Researcher: Which surface of the target, ribosome-binding factor A from the Terrabacteria group, does this nanobody cover? These are the starting sequences.

Target: MKPKQAEIAVARTLTAAIAELKDPRVPLIVTVERVQISPDLTQAKVFVSSLGEVAPLLEALQHARGHLQREVARALNLRRTPVLEFLEAGQSPFA

Starting nanobody: QVQLVESGGGLVQAGGSLKVSCAASGRSVSDYDLAWFRQAPGKEREFVSGIKRHGMLHYADSVKGRFTISRDNTKNTVSLQMDSLKPEDTAVYYCAAIAVGGDVPPGRFQPFYWGQGTQVTVSS

Modeller: It covers the end of a helix, around A19 and E20, and the following loop through L28 and I29. Numbering is sequential along each chain, without an antibody scheme. All structures and binding effects here are computed rather than measured. Each candidate is compared with the reference, the best design so far.

Researcher: What does D33I do? The binder's D33, in CDR1, rests against target L28.

Modeller: It is predicted to strengthen binding greatly and becomes the reference. I33 still meets L28, probably suiting that hydrocarbon side chain better than a carboxylate does. Binder K52 gains contact with L28 and a hydrogen bond to the P27 backbone, while the binder's M56 leaves D23 and its I98 leaves L28.

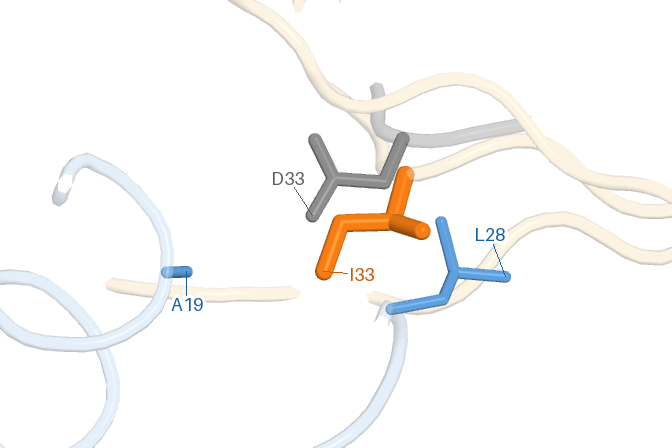
D33I beside target A19 and L28, with the old side chain gray, the new one orange and target residues blue. Throughout, dashed lines are the polar contacts of just the one model drawn; the text counts only contacts that most of the models share.

Researcher: In CDR2, R53 forms a salt bridge with target E20. What about R53K?

Modeller: Predicted binding is weaker, so arginine stays. Lysine hardly reaches E20, and a new contact between binder P106 and target R12 does not compensate. Arginine's length and broad charged group seem to matter beyond charge alone.

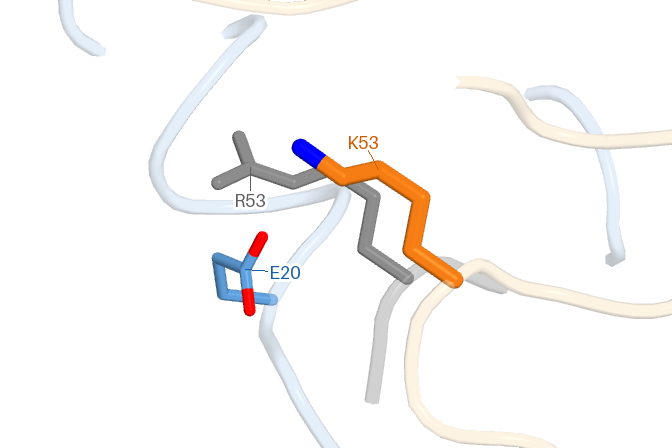
R53K with target E20.

Researcher: And F112L, where the CDR3 phenylalanine lies against target I29?

Modeller: Predicted binding is reduced, and the edit is dropped. Leucine touches target F94 instead of I29, suggesting that the larger ring covers this hydrophobic spot better.

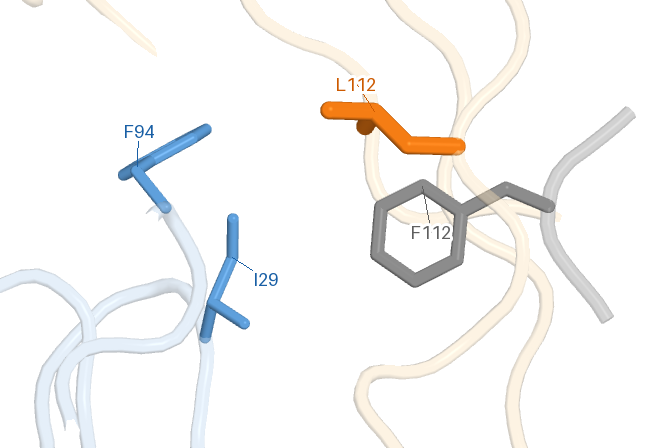
F112L with target I29 and F94.

Researcher: G50 in CDR2 only grazes target L28. How does G50W fare?

Modeller: It is predicted to weaken binding sharply, so glycine remains. No reliable bound arrangement emerges, leaving no contacts to interpret. There may be no room for an indole beside L28.

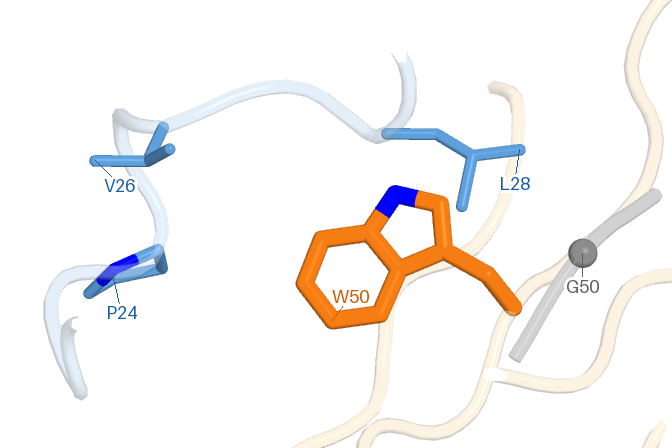
G50W with target P24, V26 and L28.

Researcher: What happens with P106M? This CDR3 proline has no lasting contact with the target.

Modeller: Predicted binding is essentially unchanged, and the reference stands. Methionine finds no stable partner either, so its flexible hydrophobic chain apparently adds nothing.

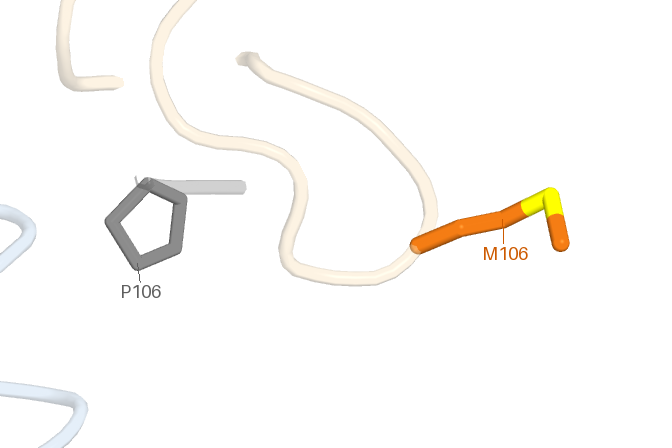
P106M, with the old binder overlaid on the new pose and no target residue near enough to draw.

Researcher: P111, also in CDR3, likewise has no consistent target contact. What about P111E?

Modeller: Predicted binding is improved, and this becomes the reference. The glutamate makes no persistent contact itself, but binder V100 now meets target T15 and A16, and binder F109 meets T15. Replacing a rigid proline may let CDR3 settle against the helix.

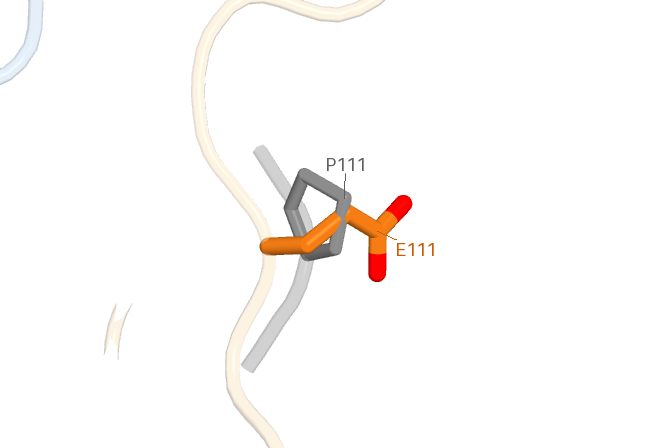
P111E, with no target residue near enough to draw.

Researcher: V104 in CDR3 brushes target R12. What does V104Q change?

Modeller: Predicted binding stays about level, so the edit is not kept. Glutamine has no stable contact. Binder R108 gains contact with T31 and a salt bridge to E33, and binder Q110 reaches T15. However, binder V100 leaves A16, and G101 loses its backbone hydrogen bond to target R12. These shifts may cancel.

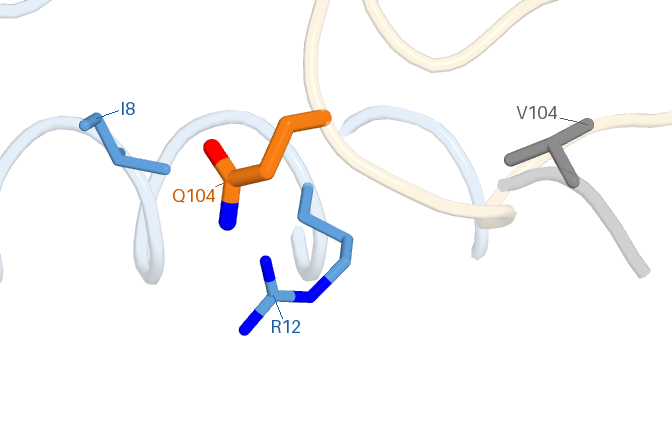
V104Q near target I8 and R12, with the old binder overlaid on the new pose.

Researcher: And V104A, shortening that same valine beside R12?

Modeller: Predicted binding is again unchanged, and valine stays. Alanine holds no contact with the target. Since small and polar replacements both pass, this side chain probably contributes little.

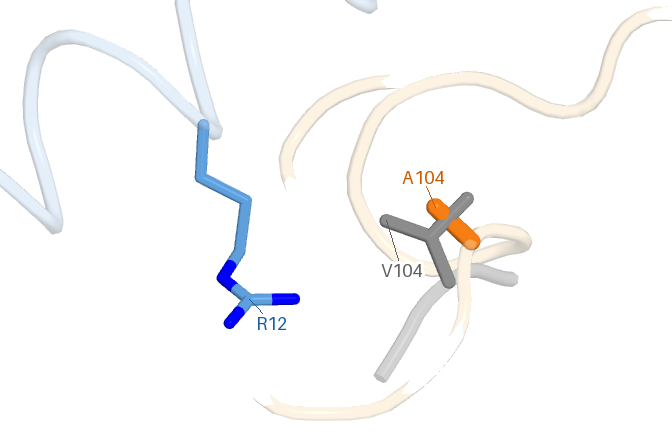
V104A with target R12.

Researcher: F109 in CDR3 lies across the target helix at I8, A11, R12 and T15. What about F109V?

Modeller: The edit is predicted to strengthen binding and joins the reference. Valine gives up I8 but keeps A11, R12 and T15. A compact side chain may sit more comfortably on the helix, though the contacts alone do not explain the gain.

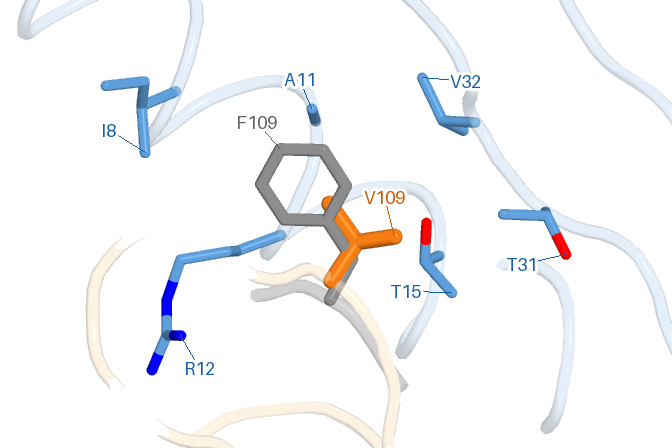
F109V with target I8, A11, R12, T15, T31 and V32.

Researcher: Back in CDR1, L34 has only marginal contact with target L28. Does L34V matter?

Modeller: It leaves predicted binding about the same and is set aside. Valine is just as marginal at L28. This position usually faces the nanobody's core, where either hydrophobic residue may serve.

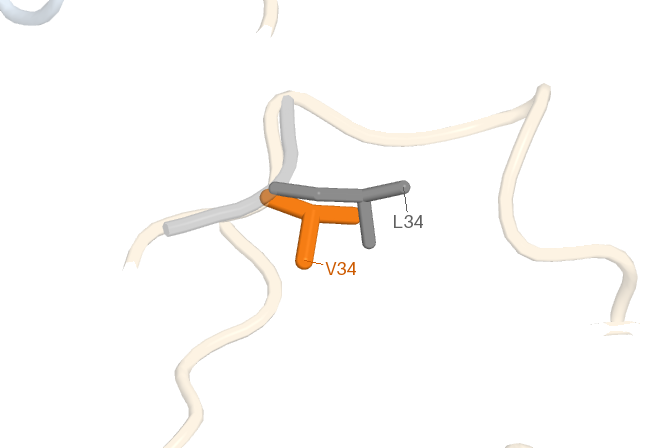
L34V, with no target residue near enough to draw.

Researcher: I98 in CDR3 presses against target I29. What follows from I98S?

Modeller: Predicted binding is much weaker, so isoleucine stays. Serine scarcely touches I29. On the binder, F37 loses target L51, V100 leaves T15 and gains A19, and G101 loses its bond to R12, although P106 reaches I8. A small polar residue likely removes hydrophobic support that also positions CDR3.

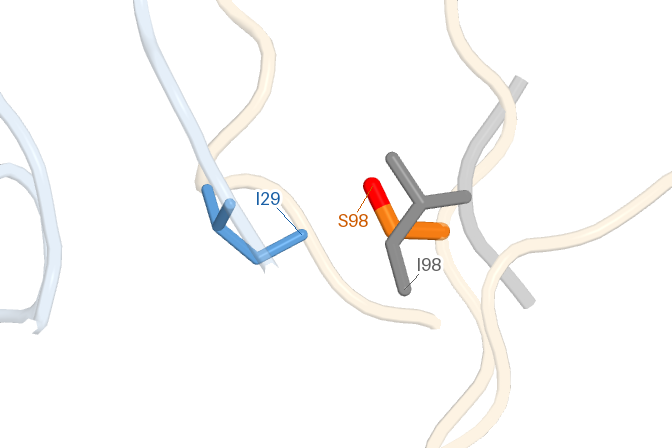
I98S with target I29.

Researcher: What about I98F, putting a ring where isoleucine meets I29?

Modeller: Predicted binding is reduced, less severely than with serine, and the reference holds. Phenylalanine still contacts I29, so the loss has no obvious explanation in the contacts. The site may need isoleucine's branched shape as well as its hydrophobicity.

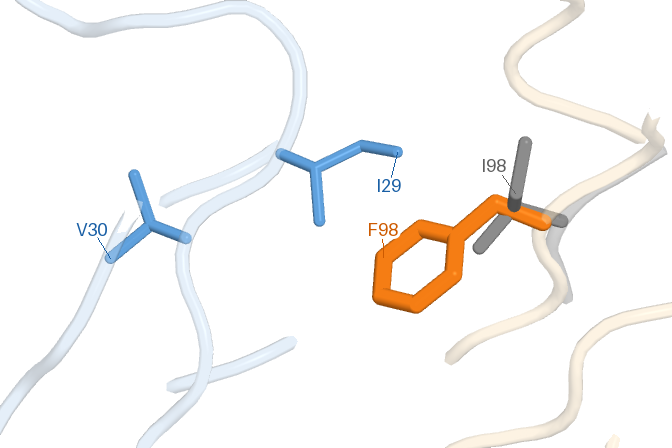
I98F with target I29 and V30.

Researcher: Binder I33 sits against target L28. What does I33D do in the present reference?

Modeller: Restoring aspartate is predicted to weaken binding, so I33 is retained. D33 only skims A19 and L28. Binder K52 loses L28 and switches its hydrogen bond from the P27 backbone to that of A19, while binder F37 gains I29. This supports the inference that position 33 both covers L28 and influences where K52 lies.

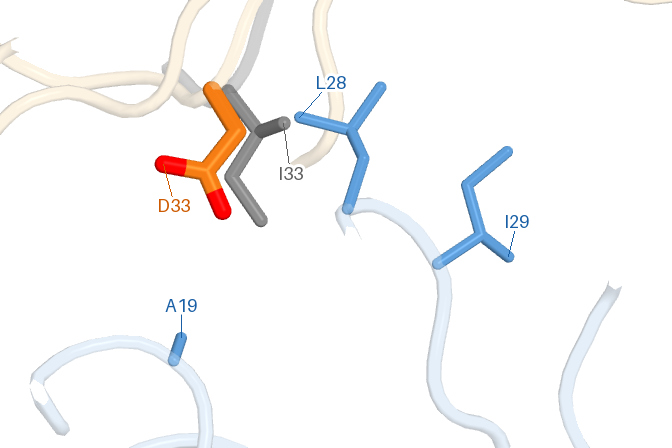
I33D with target A19, L28 and I29.

Researcher: V100 in CDR3 touches target T15 and A16. How does V100L compare?

Modeller: Predicted binding shows no real change, and valine is kept. Leucine holds A16 but not T15, while binder K52 gains a hydrogen bond to the V26 backbone. Either aliphatic side chain seems acceptable here.

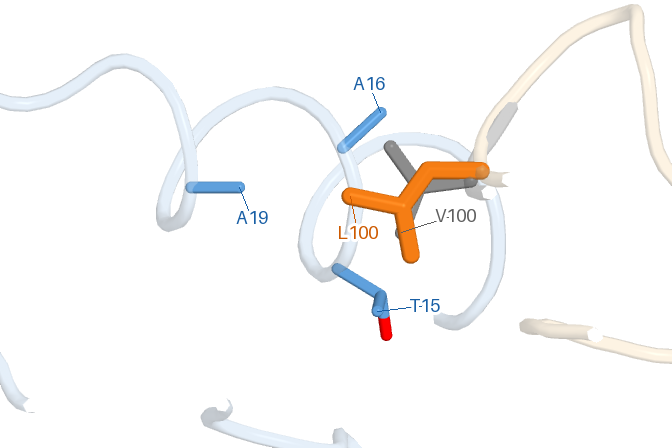
V100L with target T15, A16 and A19.

Researcher: What about G50L, at the CDR2 glycine that grazes target L28?

Modeller: Predicted binding is far weaker, and the edit is discarded. As with tryptophan, the complex has no dependable arrangement. Both results suggest that bulk here crowds L28 or the surrounding binder residues.

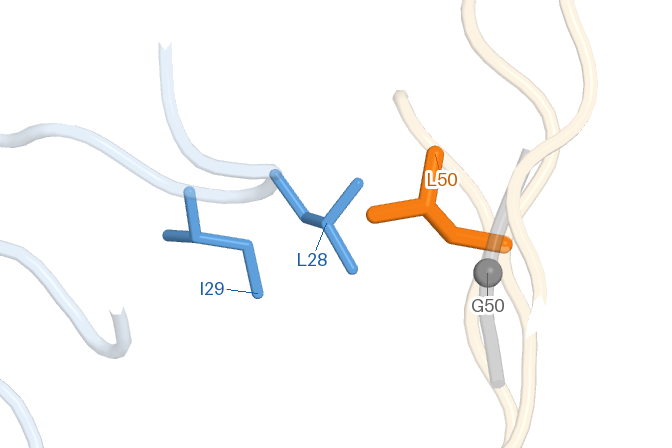
G50L with target L28 and I29.

Researcher: The backbone of G101 in CDR3 hydrogen-bonds to target R12. What does G101L do?

Modeller: Predicted binding is about the same, so the reference keeps glycine. Leucine makes no lasting contact, which suggests that this particular hydrogen bond is dispensable.

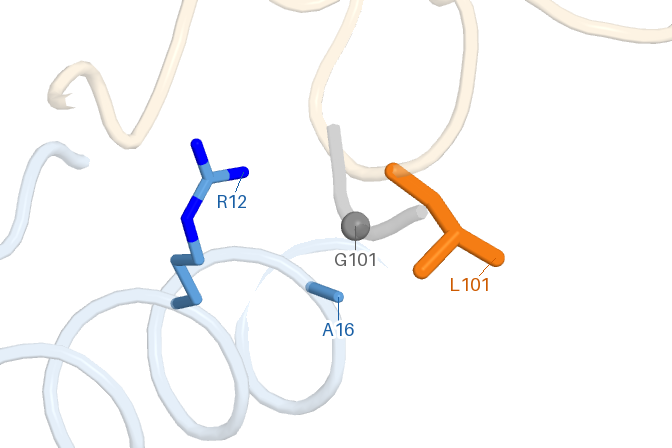
G101L with target R12 and A16.

Researcher: K52 in CDR2 lies on target L28 and hydrogen-bonds to the P27 backbone. And K52W?

Modeller: It is predicted to weaken binding and is not adopted. Tryptophan touches A19, P27 and L28 but lacks the hydrogen bond. Binder H58 loses P27 and L28, and binder V109 loses T15. The ring probably displaces neighbours where slender lysine offers both a hydrocarbon stem and a donor tip.

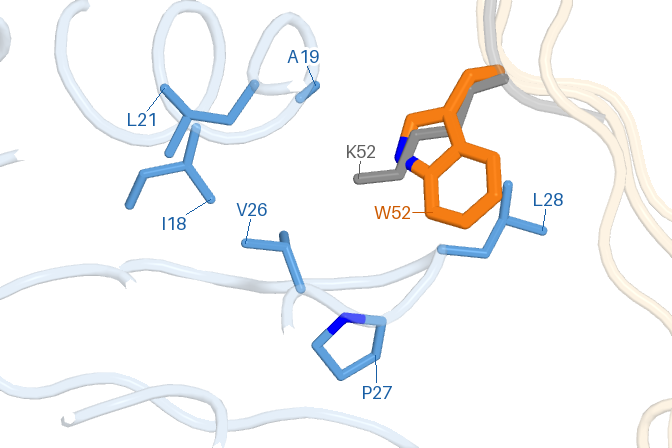
K52W with target I18, A19, L21, V26, P27 and L28.

Researcher: Next door, binder I51 makes only slight contact with target L28. What about I51D?

Modeller: Predicted binding is greatly reduced, so I51 remains. Aspartate is equally peripheral to L28, but binder H54 loses its hydrogen bond to the L21 backbone. Position 51 normally points into the nanobody, so a buried charge could distort CDR2.

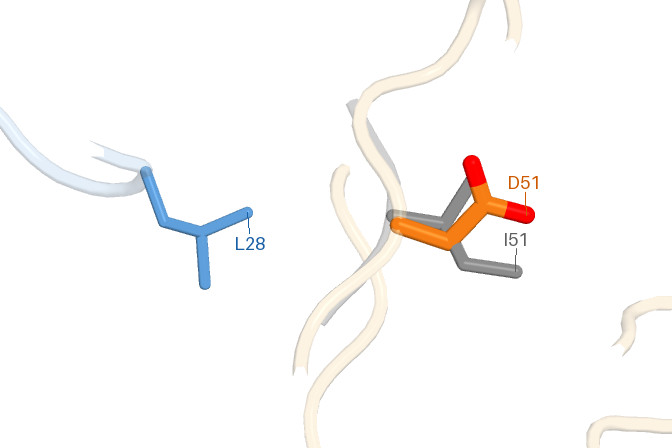
I51D with target L28.

Researcher: What happens with G101P, at the glycine whose backbone bonds to target R12?

Modeller: Predicted binding is weaker, and glycine stays. Proline touches R12, T15 and A16 without that bond, while binder V109 loses T15 and binder Q110 loses its packing against T31. Because leucine is tolerated here, proline's constrained backbone is a likelier cause than the missing bond.

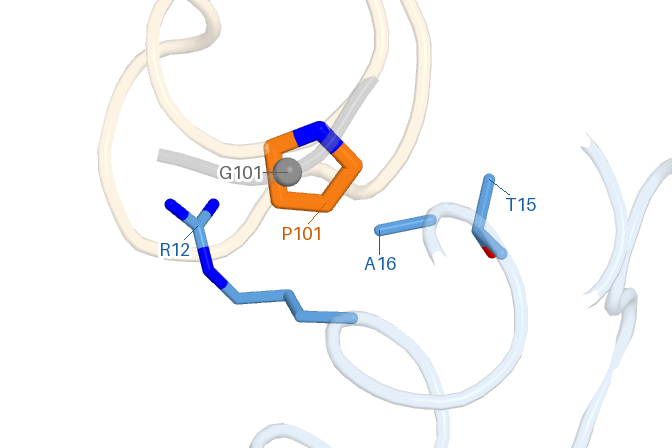
G101P with target R12, T15 and A16.

Researcher: Which design comes out best overall?

Modeller: The one carrying D33I, P111E and F109V. Its predicted binding is much stronger than that of the starting nanobody, and its interface is modelled with confidence.

Final nanobody: QVQLVESGGGLVQAGGSLKVSCAASGRSVSDYILAWFRQAPGKEREFVSGIKRHGMLHYADSVKGRFTISRDNTKNTVSLQMDSLKPEDTAVYYCAAIAVGGDVPPGRVQEFYWGQGTQVTVSS

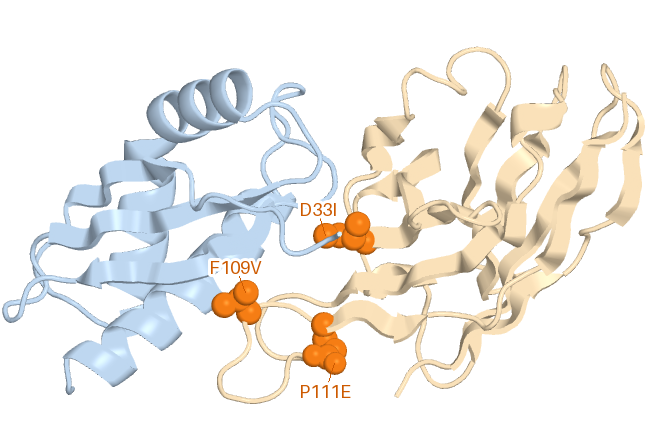
The whole final complex, with the target pale blue, the binder pale orange and side chains that differ from the start as orange spheres.

Researcher: So what does this target want from a binder?

Modeller: The predictions favor well-fitted hydrophobic cover for target L28 and I29, from binder I33, I98 and F112, with framework F37 and F47 against target L51. In CDR2, they favor K52 for the P27 backbone and R53 for E20, alongside H54 bonding to the L21 backbone.

Along the target helix, they favor compact valine at binder position 109, valine or leucine at 100, and glutamate over proline at 111, apparently for loop shape. CDR3 backbone groups hydrogen-bond to target R12, and binder Q110 to T31. Binder positions 34, 104 and 106 tolerate the replacements tried without gain.

The predictions disfavor bulk at binder positions 50 and 52, aspartate at 33 or 51, lysine at 53, serine or phenylalanine at 98, proline at 101 and leucine at 112.